Side-chain swaps in a minibinder against the GTP-binding protein Era

The target is the GTP-binding protein Era from Acetobacteraceae.

Target sequence: MFYGLKTGFWVRATLRHLNQNGLVAVLAHKGDEDAGSVFIVLNGRDGKIAVVREQGATWHRQAFEDNGEESAMVQATAYLERQKRYDPDLWIIEVDVLDSAHPLENEMPTRRFSRDD

Starting binder sequence: SDEERLEKIKILGEILIPMVPDEKIKQEMMAKFKKLVEEGDLEGLPKLAEEAEKQYFEAMKMMEEAKKKLGLN

Computed backbone of the complex, before any changes:
């Protein structure tokens, strides 16, 4: 049963692609080369942060912004630290964007493939 | 949507096949990719992505072995 590309291959190809398209993208946390889940942090110059994570064959987006008590950075860091404790095999990519709402999901292939069943 | 799905298929060819180091194999895969997209063969596209992965890792293994030989002098 095949579920998708090896994460390390996908991450490296995607980093190359994003940087070639004018985005500053870096690997912030290395996970499992074969099956690690991917989290992408969008660092907005608007002072907001979004985290785009794998969810099956699609992406799920979580937004963070200053709320008067904690900065977007503190909130996103705490979220990612919890995710790493739950799953230490995950990968984190950080991308600098003008606007944290940048639709990065449309610029990346999915890593996972649908099966007949 | 069909438009979103088509865009992701185009990105697949732009991202994964260029990772293949062997120029002959890369060009053959690009031609196959184009044909699969024209035909709308969604089952063939994941298989092509898997082949690109295989070619990439095989090439990385060969380059690592060659570096060890050169480093031995």
């Amino acid at each position: 049963m095949f579920y998708g590309l090896k994460t390390g291959f996908w991450v490296r190809a995607t980093l190359r692609h994003l940087n070639q398209n004018g985005l500053v993208a870096v690997l912030a946390h290395k996970g499992d080369e074969d099956a690690g889940s991917v989290f992408i942090v969008l660092n907005g110059r608007d002072g907001k942060i979004a985290v785009v994570r794998e969810q099956g064959a699609t992406w799920h987006r979580q937004a963070f912004e200053d709320n008067g008590e904690e900065s977007a950075m503190v909130q996103a860091t705490a979220y990612l630290e919890r995710q790493k404790r739950y799953d230490p095999d995950l990968w984190i990519i950080e991308v600098d964007v003008l606007d944290s709402a940048h639709p990065l999901e449309n610029e990346m292939p999915t890593r996972r493939f649908s099966r007949d069943d | 949507s069909d438009e979103e799905r088509l865009e992701k298929i185009k990105i697949l060819g732009e991202i994964l096949i260029p990772m293949v180091p062997d120029e002959k194999i890369k060009q053959e895969m690009m031609a196959k990719f184009k044909k699969l997209v024209e035909e709308g063969d969604l089952e063939g596209l994941p298989k092509l992505a898997e082949e690109a992965e295989k070619q990439y890792f095989e090439a990385m293994k060969m380059m690592e072995e060659a570096k060890k030989k050169l480093g031995l002098n």

Every structure and outcome here is a computed prediction, and none has been measured in the laboratory.

The first round makes the swap P46K in the binder's third helix, where Pro46 rests against target Phe113. The variant comes out far ahead in the prediction and becomes the current lead. Lys46 keeps that contact, while binder Ile9 gains target Phe113, binder Leu12 gains target Leu5 and binder Ile15 loses target Pro109. The benefit may come from this repacking more than from lysine itself.

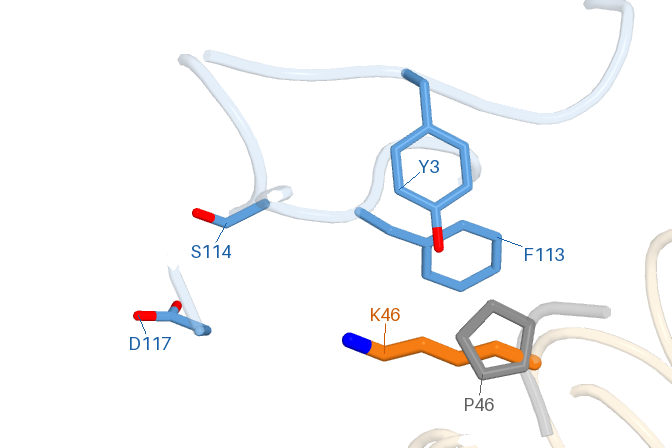
P46K near target Tyr3 and Phe113, with the old side chain gray, the new one orange and target residues blue. Only one of the repeated predictions is pictured each time, with dashes for its possible hydrogen bonds; a bond that most other predictions lack is treated as absent in the text.

Round two tries P18E in the first helix, where proline grazes target Arg16. It ranks far lower and is dropped. The model cannot place this binder reliably, so no contacts explain why an acid near an arginine fares so poorly.

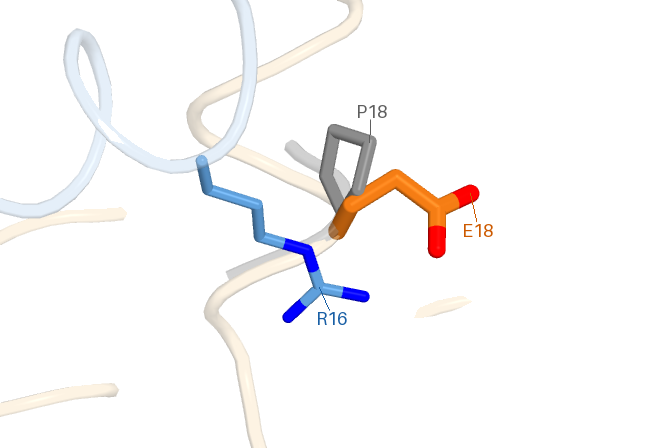
P18E beside target Arg16.

M19R replaces a first-helix methionine that lies against target Phe9, Arg12, Ala13 and Arg16. The swap is predicted to destabilize the complex greatly, and methionine stays. No dependable arrangement emerges; plausibly, a positive charge is unwelcome on a nonpolar patch flanked by arginines.

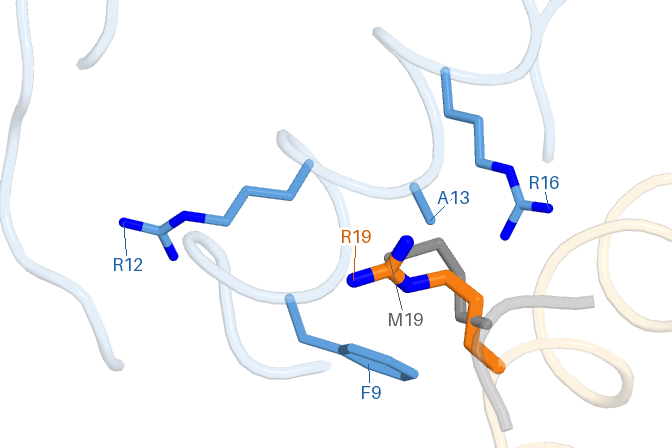
M19R among target Phe9, Arg12, Ala13 and Arg16.

Round four combines I15E/E53D/F57Y. The binder's first-helix Ile15 touches target Ala13 and His17, while its third-helix Glu53 and Phe57 both meet target Lys6 and Phe9. Glu53 also touches target Leu5 and hydrogen-bonds to the Lys6 backbone. The combination ranks lower and is set aside. Glu15 forms a salt bridge with target Arg16, Asp53 forms one with target Lys6, and Tyr57 hydrogen-bonds to target Glu33. These polar pairings may not repay the cost of shedding water, though no single swap can be blamed.

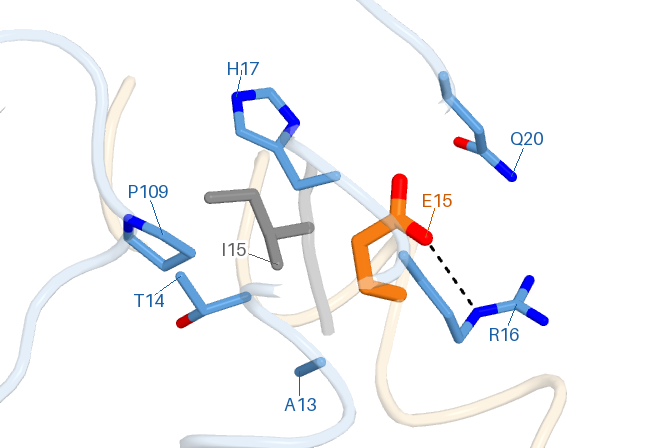
I15E with target Ala13, Arg16 and His17.

Next, I15T/P18Q/E53I alters the binder's contacts with target Ala13 and His17, its light touch on target Arg16 and its hydrogen bond to the target Lys6 backbone. By the model, this variant is far less likely to bind, and the current lead stands. Without a trustworthy structure, one can only suggest that threonine offers too little nonpolar surface, or that the glutamate's hydrogen bond is missed.

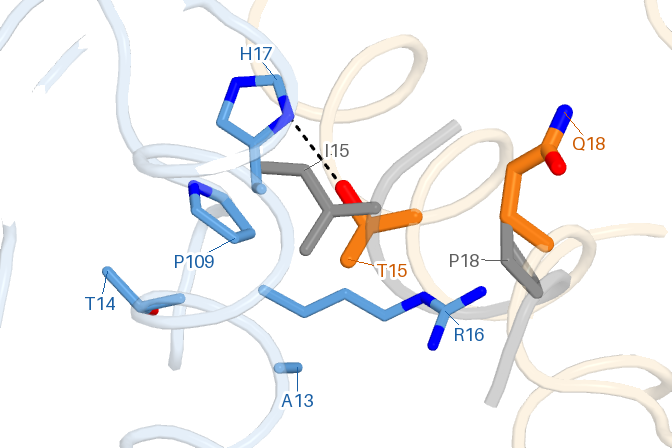
I15T and P18Q near target Ala13, Arg16 and His17.

I15K changes only the isoleucine lying on target Ala13 and His17. It is expected to reduce affinity and is not kept. Lysine still reaches His17 but leaves Ala13, suggesting that the alanine's methyl group is better covered by a branched hydrocarbon than by a flexible, charged chain.

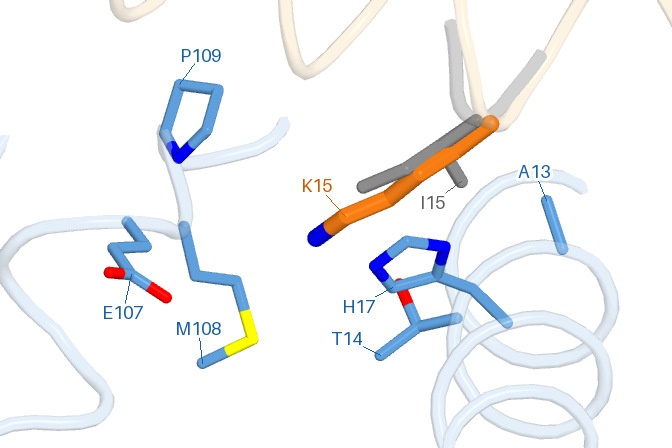
I15K with target Ala13 and His17.

In round seven, L16V shortens a first-helix leucine that contacts target Leu5 and Phe9. The design ranks far higher and takes over as the current lead. Val16 retains only Phe9. A smaller side chain may let the surrounding helices seat more comfortably, but the contacts alone do not account for the gain.

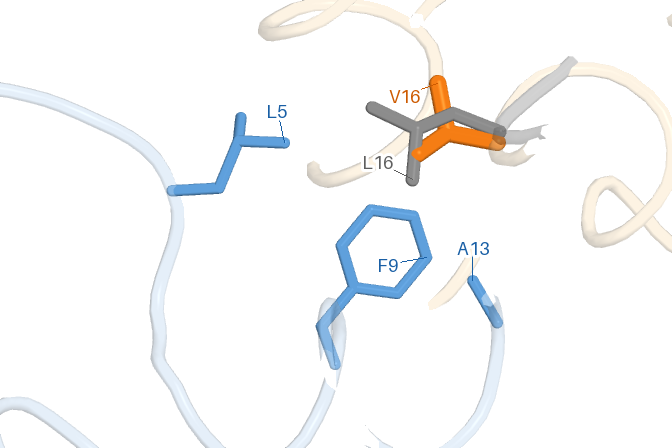
L16V near target Leu5, Phe9 and Ala13.

E50D trims a third-helix glutamate that just brushes target Tyr3 and Leu5. It falls far behind in the prediction and is discarded. Asp50 brushes only Leu5, and binder Ile15 picks up target Met108. Such small shifts hardly explain the result, although aspartate's poor fit to helices could contribute.

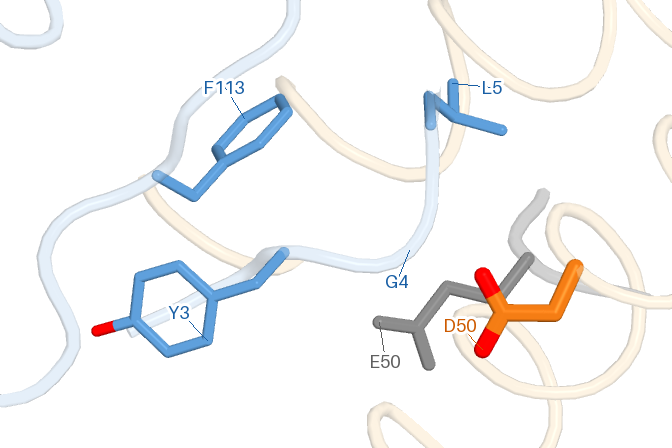
E50D near target Tyr3, Gly4 and Leu5.

Round nine applies K46P/A49I/E50K to the same helix, where Lys46 contacts target Phe113, and Ala49 and Glu50 skim target Leu5. The set is predicted to stabilize the complex and is carried forward. The restored Pro46 meets target Tyr3 and Phe113, Ile49 spans target Leu5 and Phe113, and Lys50 touches that same ring while hydrogen-bonding to the target Gly4 backbone. Fuller packing across these two target loops probably helps, though the swaps cannot be credited separately.

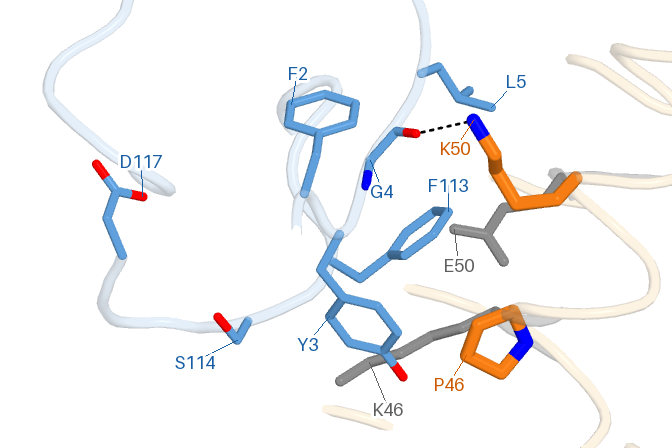
K46P and E50K with target Tyr3, Gly4 and Phe113.

E7R/I9F/F33H follows. Binder Ile9, in the first helix, touches target Phe113, whereas nearby Glu7 and the second helix's Phe33 have no lasting target partner. The variant comes out ahead in the prediction and becomes the current lead. Arg7 hydrogen-bonds to the target Asn106 backbone, the binder's new Phe9 lies on Phe113, and His33 stays out of contact. Binder Lys8 also gains hydrogen bonds to target Thr110 and the Arg112 backbone. Either ring-to-ring packing or the added bonds could be responsible.

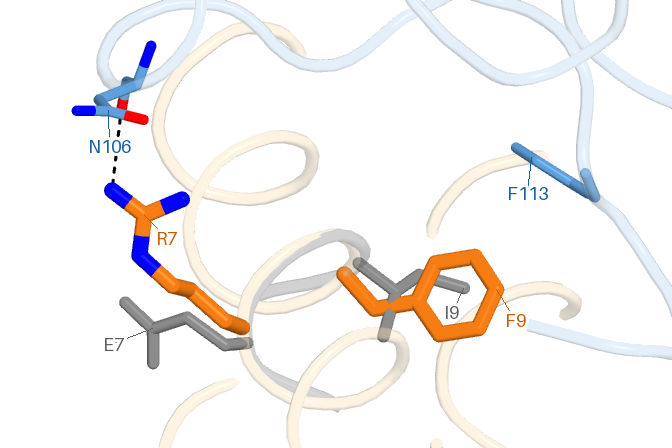
I9F and E7R with target Phe113 and Asn106.

Round eleven tests S1Y/R7H/I15F. Ser1, at the binder's tip, shares a backbone hydrogen bond with target Asp117, Arg7 bonds to target Asn106, and Ile15 covers target Ala13 and His17. The result ranks lower, leaving the current lead in place. Both hydrogen bonds disappear, and Phe15 trades Ala13 for target Thr14, Met108 and Pro109. The ring may be too bulky for the isoleucine's seat, but the lost bonds could matter as much.

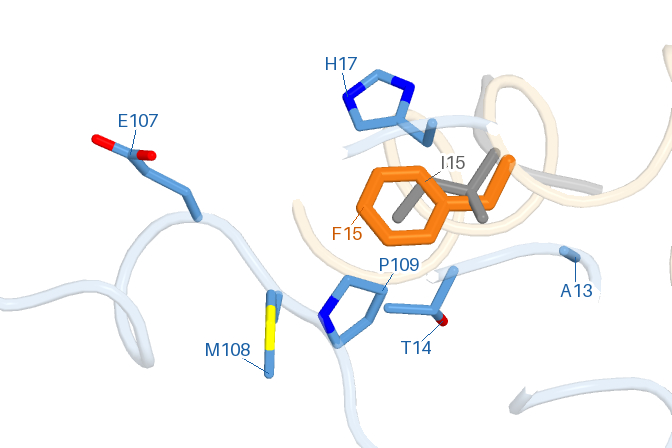
I15F among target Ala13, Thr14, His17, Met108 and Pro109.

I15D puts a short acid in place of that same isoleucine over target Ala13 and His17. It is expected to reduce affinity sharply and is rejected. Asp15 hydrogen-bonds to His17 but abandons Ala13, and the binder's bonds to target Asn106 and Thr110 are lost. Together with the lysine result, this suggests that the site prefers nonpolar packing to a charge of either sign.

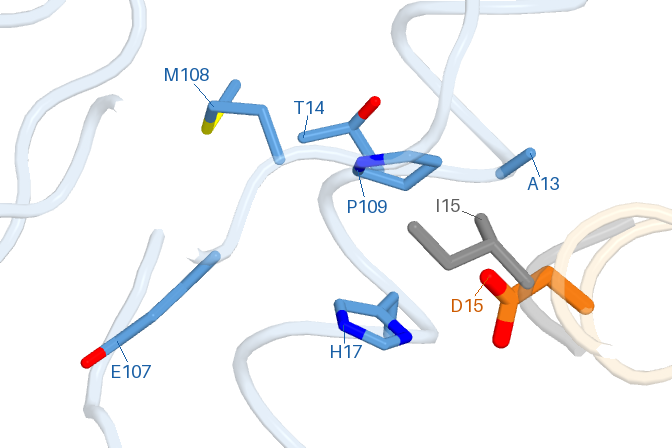
I15D beside target Ala13 and His17.

S1E/M19V/I49Y changes the serine bonded to target Asp117, the methionine on target Phe9, Arg12 and Ala13, and the isoleucine between target Leu5 and Phe113. The model finds this design less likely to bind, so it is not adopted. Glu1 merely grazes target Arg115, Val19 falls short of Arg12, and Tyr49 gives up Leu5. Thinner packing at either helical site is a plausible cause.

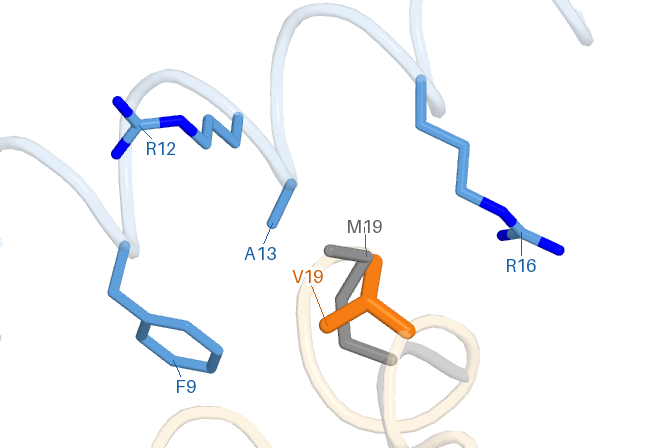
M19V with target Phe9, Arg12 and Ala13.

Round fourteen introduces R5N/M19F/Y56Q. The binder's first-helix Arg5 skims the target's tail around Arg115, while its Met19 and third-helix Tyr56 both lean on target Phe9. A large destabilization of the complex is predicted, and none of the swaps is retained. Phe19 keeps the methionine's partners and adds target Arg16, Gln56 still touches target Phe9, and Asn5 remains peripheral. The contacts reveal little, but a rigid ring at 19 or the loss of one at 56 may worsen the fit.

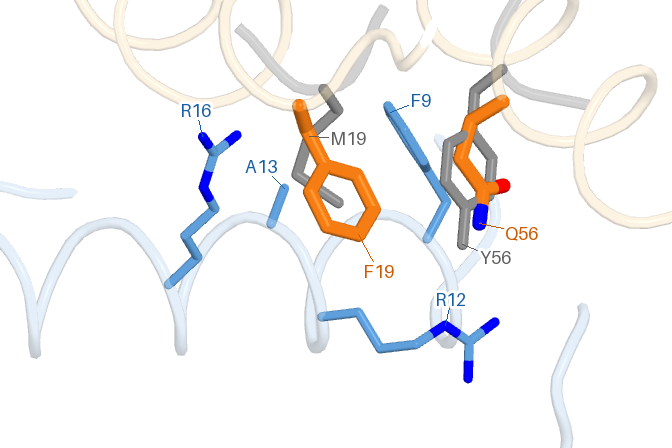
M19F and Y56Q around target Phe9, Arg12 and Arg16.

With S1H/P18Q/K50S, the binder exchanges the serine at target Asp117, the proline near target Arg16, and the lysine engaging target Tyr3, Gly4 and Phe113. It ranks about the same, and the current lead is unchanged. His1 has no stable partner, Gln18 grazes Arg16, and Ser50 scarcely reaches Phe113. The hydrogen bonds from binder positions 1 and 50 therefore seem dispensable.

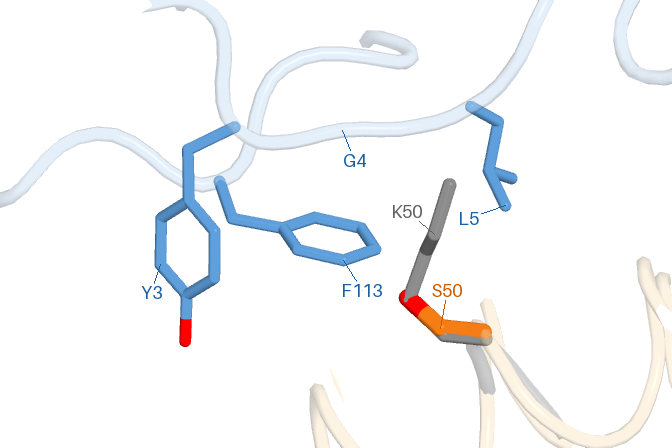
K50S near target Tyr3, Gly4 and Phe113.

F57V removes a third-helix ring that rests on target Lys6 and Phe9. The two designs come out roughly level in the prediction, and Phe57 stays. Val57 makes no persistent contact, but binder Glu53 now lies against Lys6, and other binder residues still cover target Phe9, which may compensate.

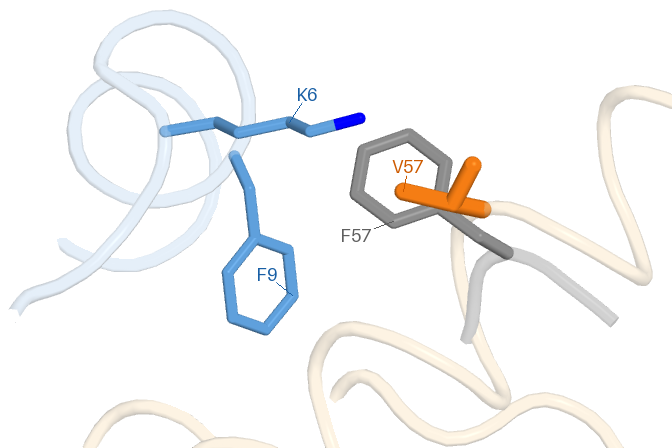
F57V with target Lys6 and Phe9.

Round seventeen makes S1N/L12Y/P46V. Ser1 bonds to target Asp117, first-helix Leu12 sits among target Leu5, Pro109 and Phe113, and Pro46 touches target Tyr3 and Phe113. The variant comes out behind in the prediction and is dropped. Tyr12 reaches target Trp10 and hydrogen-bonds to the target backbone at Thr110 and Arg112, while binder Lys8 loses its bonds to those residues. Tyr12 also leaves Leu5, Val46 leaves Tyr3, and Asn1 disengages. The tyrosine may displace as much as it adds, although its effect is not isolated.

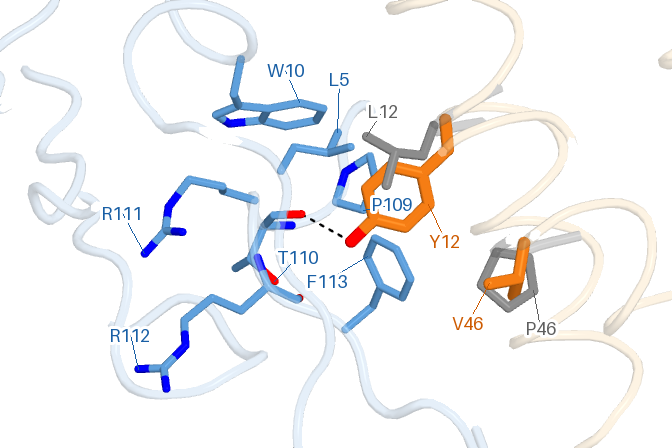
L12Y and P46V with target Trp10, Thr110, Arg112 and Phe113.

K50L replaces the lysine that contacts target Tyr3 and Phe113 and bonds to the target Gly4 backbone. Predicted affinity is essentially unchanged, so lysine remains. Leucine lies against the same residues without the hydrogen bond, again implying that a positive charge is unnecessary here.

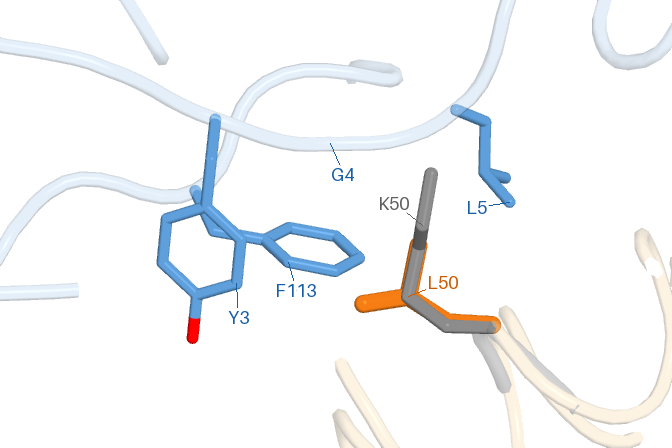
K50L beside target Tyr3, Gly4 and Phe113.

K8P substitutes proline for the first-helix lysine that touches target Pro109 and bonds to target Thr110 and Arg112. It ranks about level with the current lead, which is kept. Pro8 preserves only the Pro109 contact, so the lysine's hydrogen bonds probably contribute little.

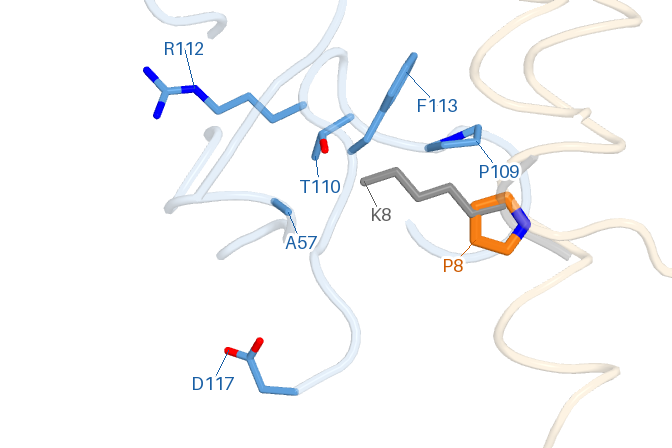
K8P near target Pro109, Thr110 and Arg112.

The best design overall is that of round ten, which ranks far higher than the start. It carries E7R/I9F/L16V/F33H/A49I/E50K, with position 46 back at proline.

Final binder sequence: SDEERLRKFKILGEIVIPMVPDEKIKQEMMAKHKKLVEEGDLEGLPKLIKEAEKQYFEAMKMMEEAKKKLGLN

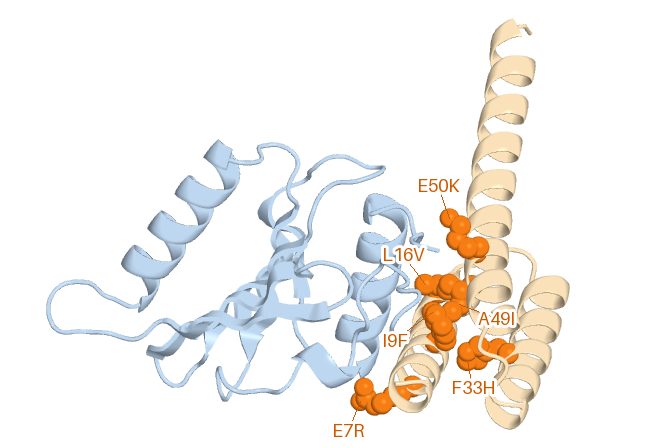
The final complex, with the target pale blue, the binder pale orange and side chains that differ from the start as orange spheres.

The predictions favor a binder that lays well-sized nonpolar side chains over two neighboring parts of Era. Along the target helix bearing Phe9, Ala13 and His17, they prefer isoleucine at binder position 15, valine over leucine at 16, and flexible methionine at 19. Binder Glu53 and Tyr56 are worth keeping, although both were changed only alongside other residues. Around target Tyr3, Leu5 and Phe113, the favored binder presents Phe9, Leu12, Pro46 and Ile49, a set supported mainly by combined swaps; lysine at 46 is also strongly favored in the starting background.

The predictions argue against charge at binder position 15, glutamate at 18, arginine at 19 and aspartate at 50, and less certainly against aromatic rings at 12, 15, 19 or 49. Positions 8 and 57 tolerate the swaps tried, and 50 accepts leucine as readily as lysine. Across the series, an added hydrogen bond or salt bridge is a poor guide to predicted affinity, and preserving the nonpolar fit is the safer choice.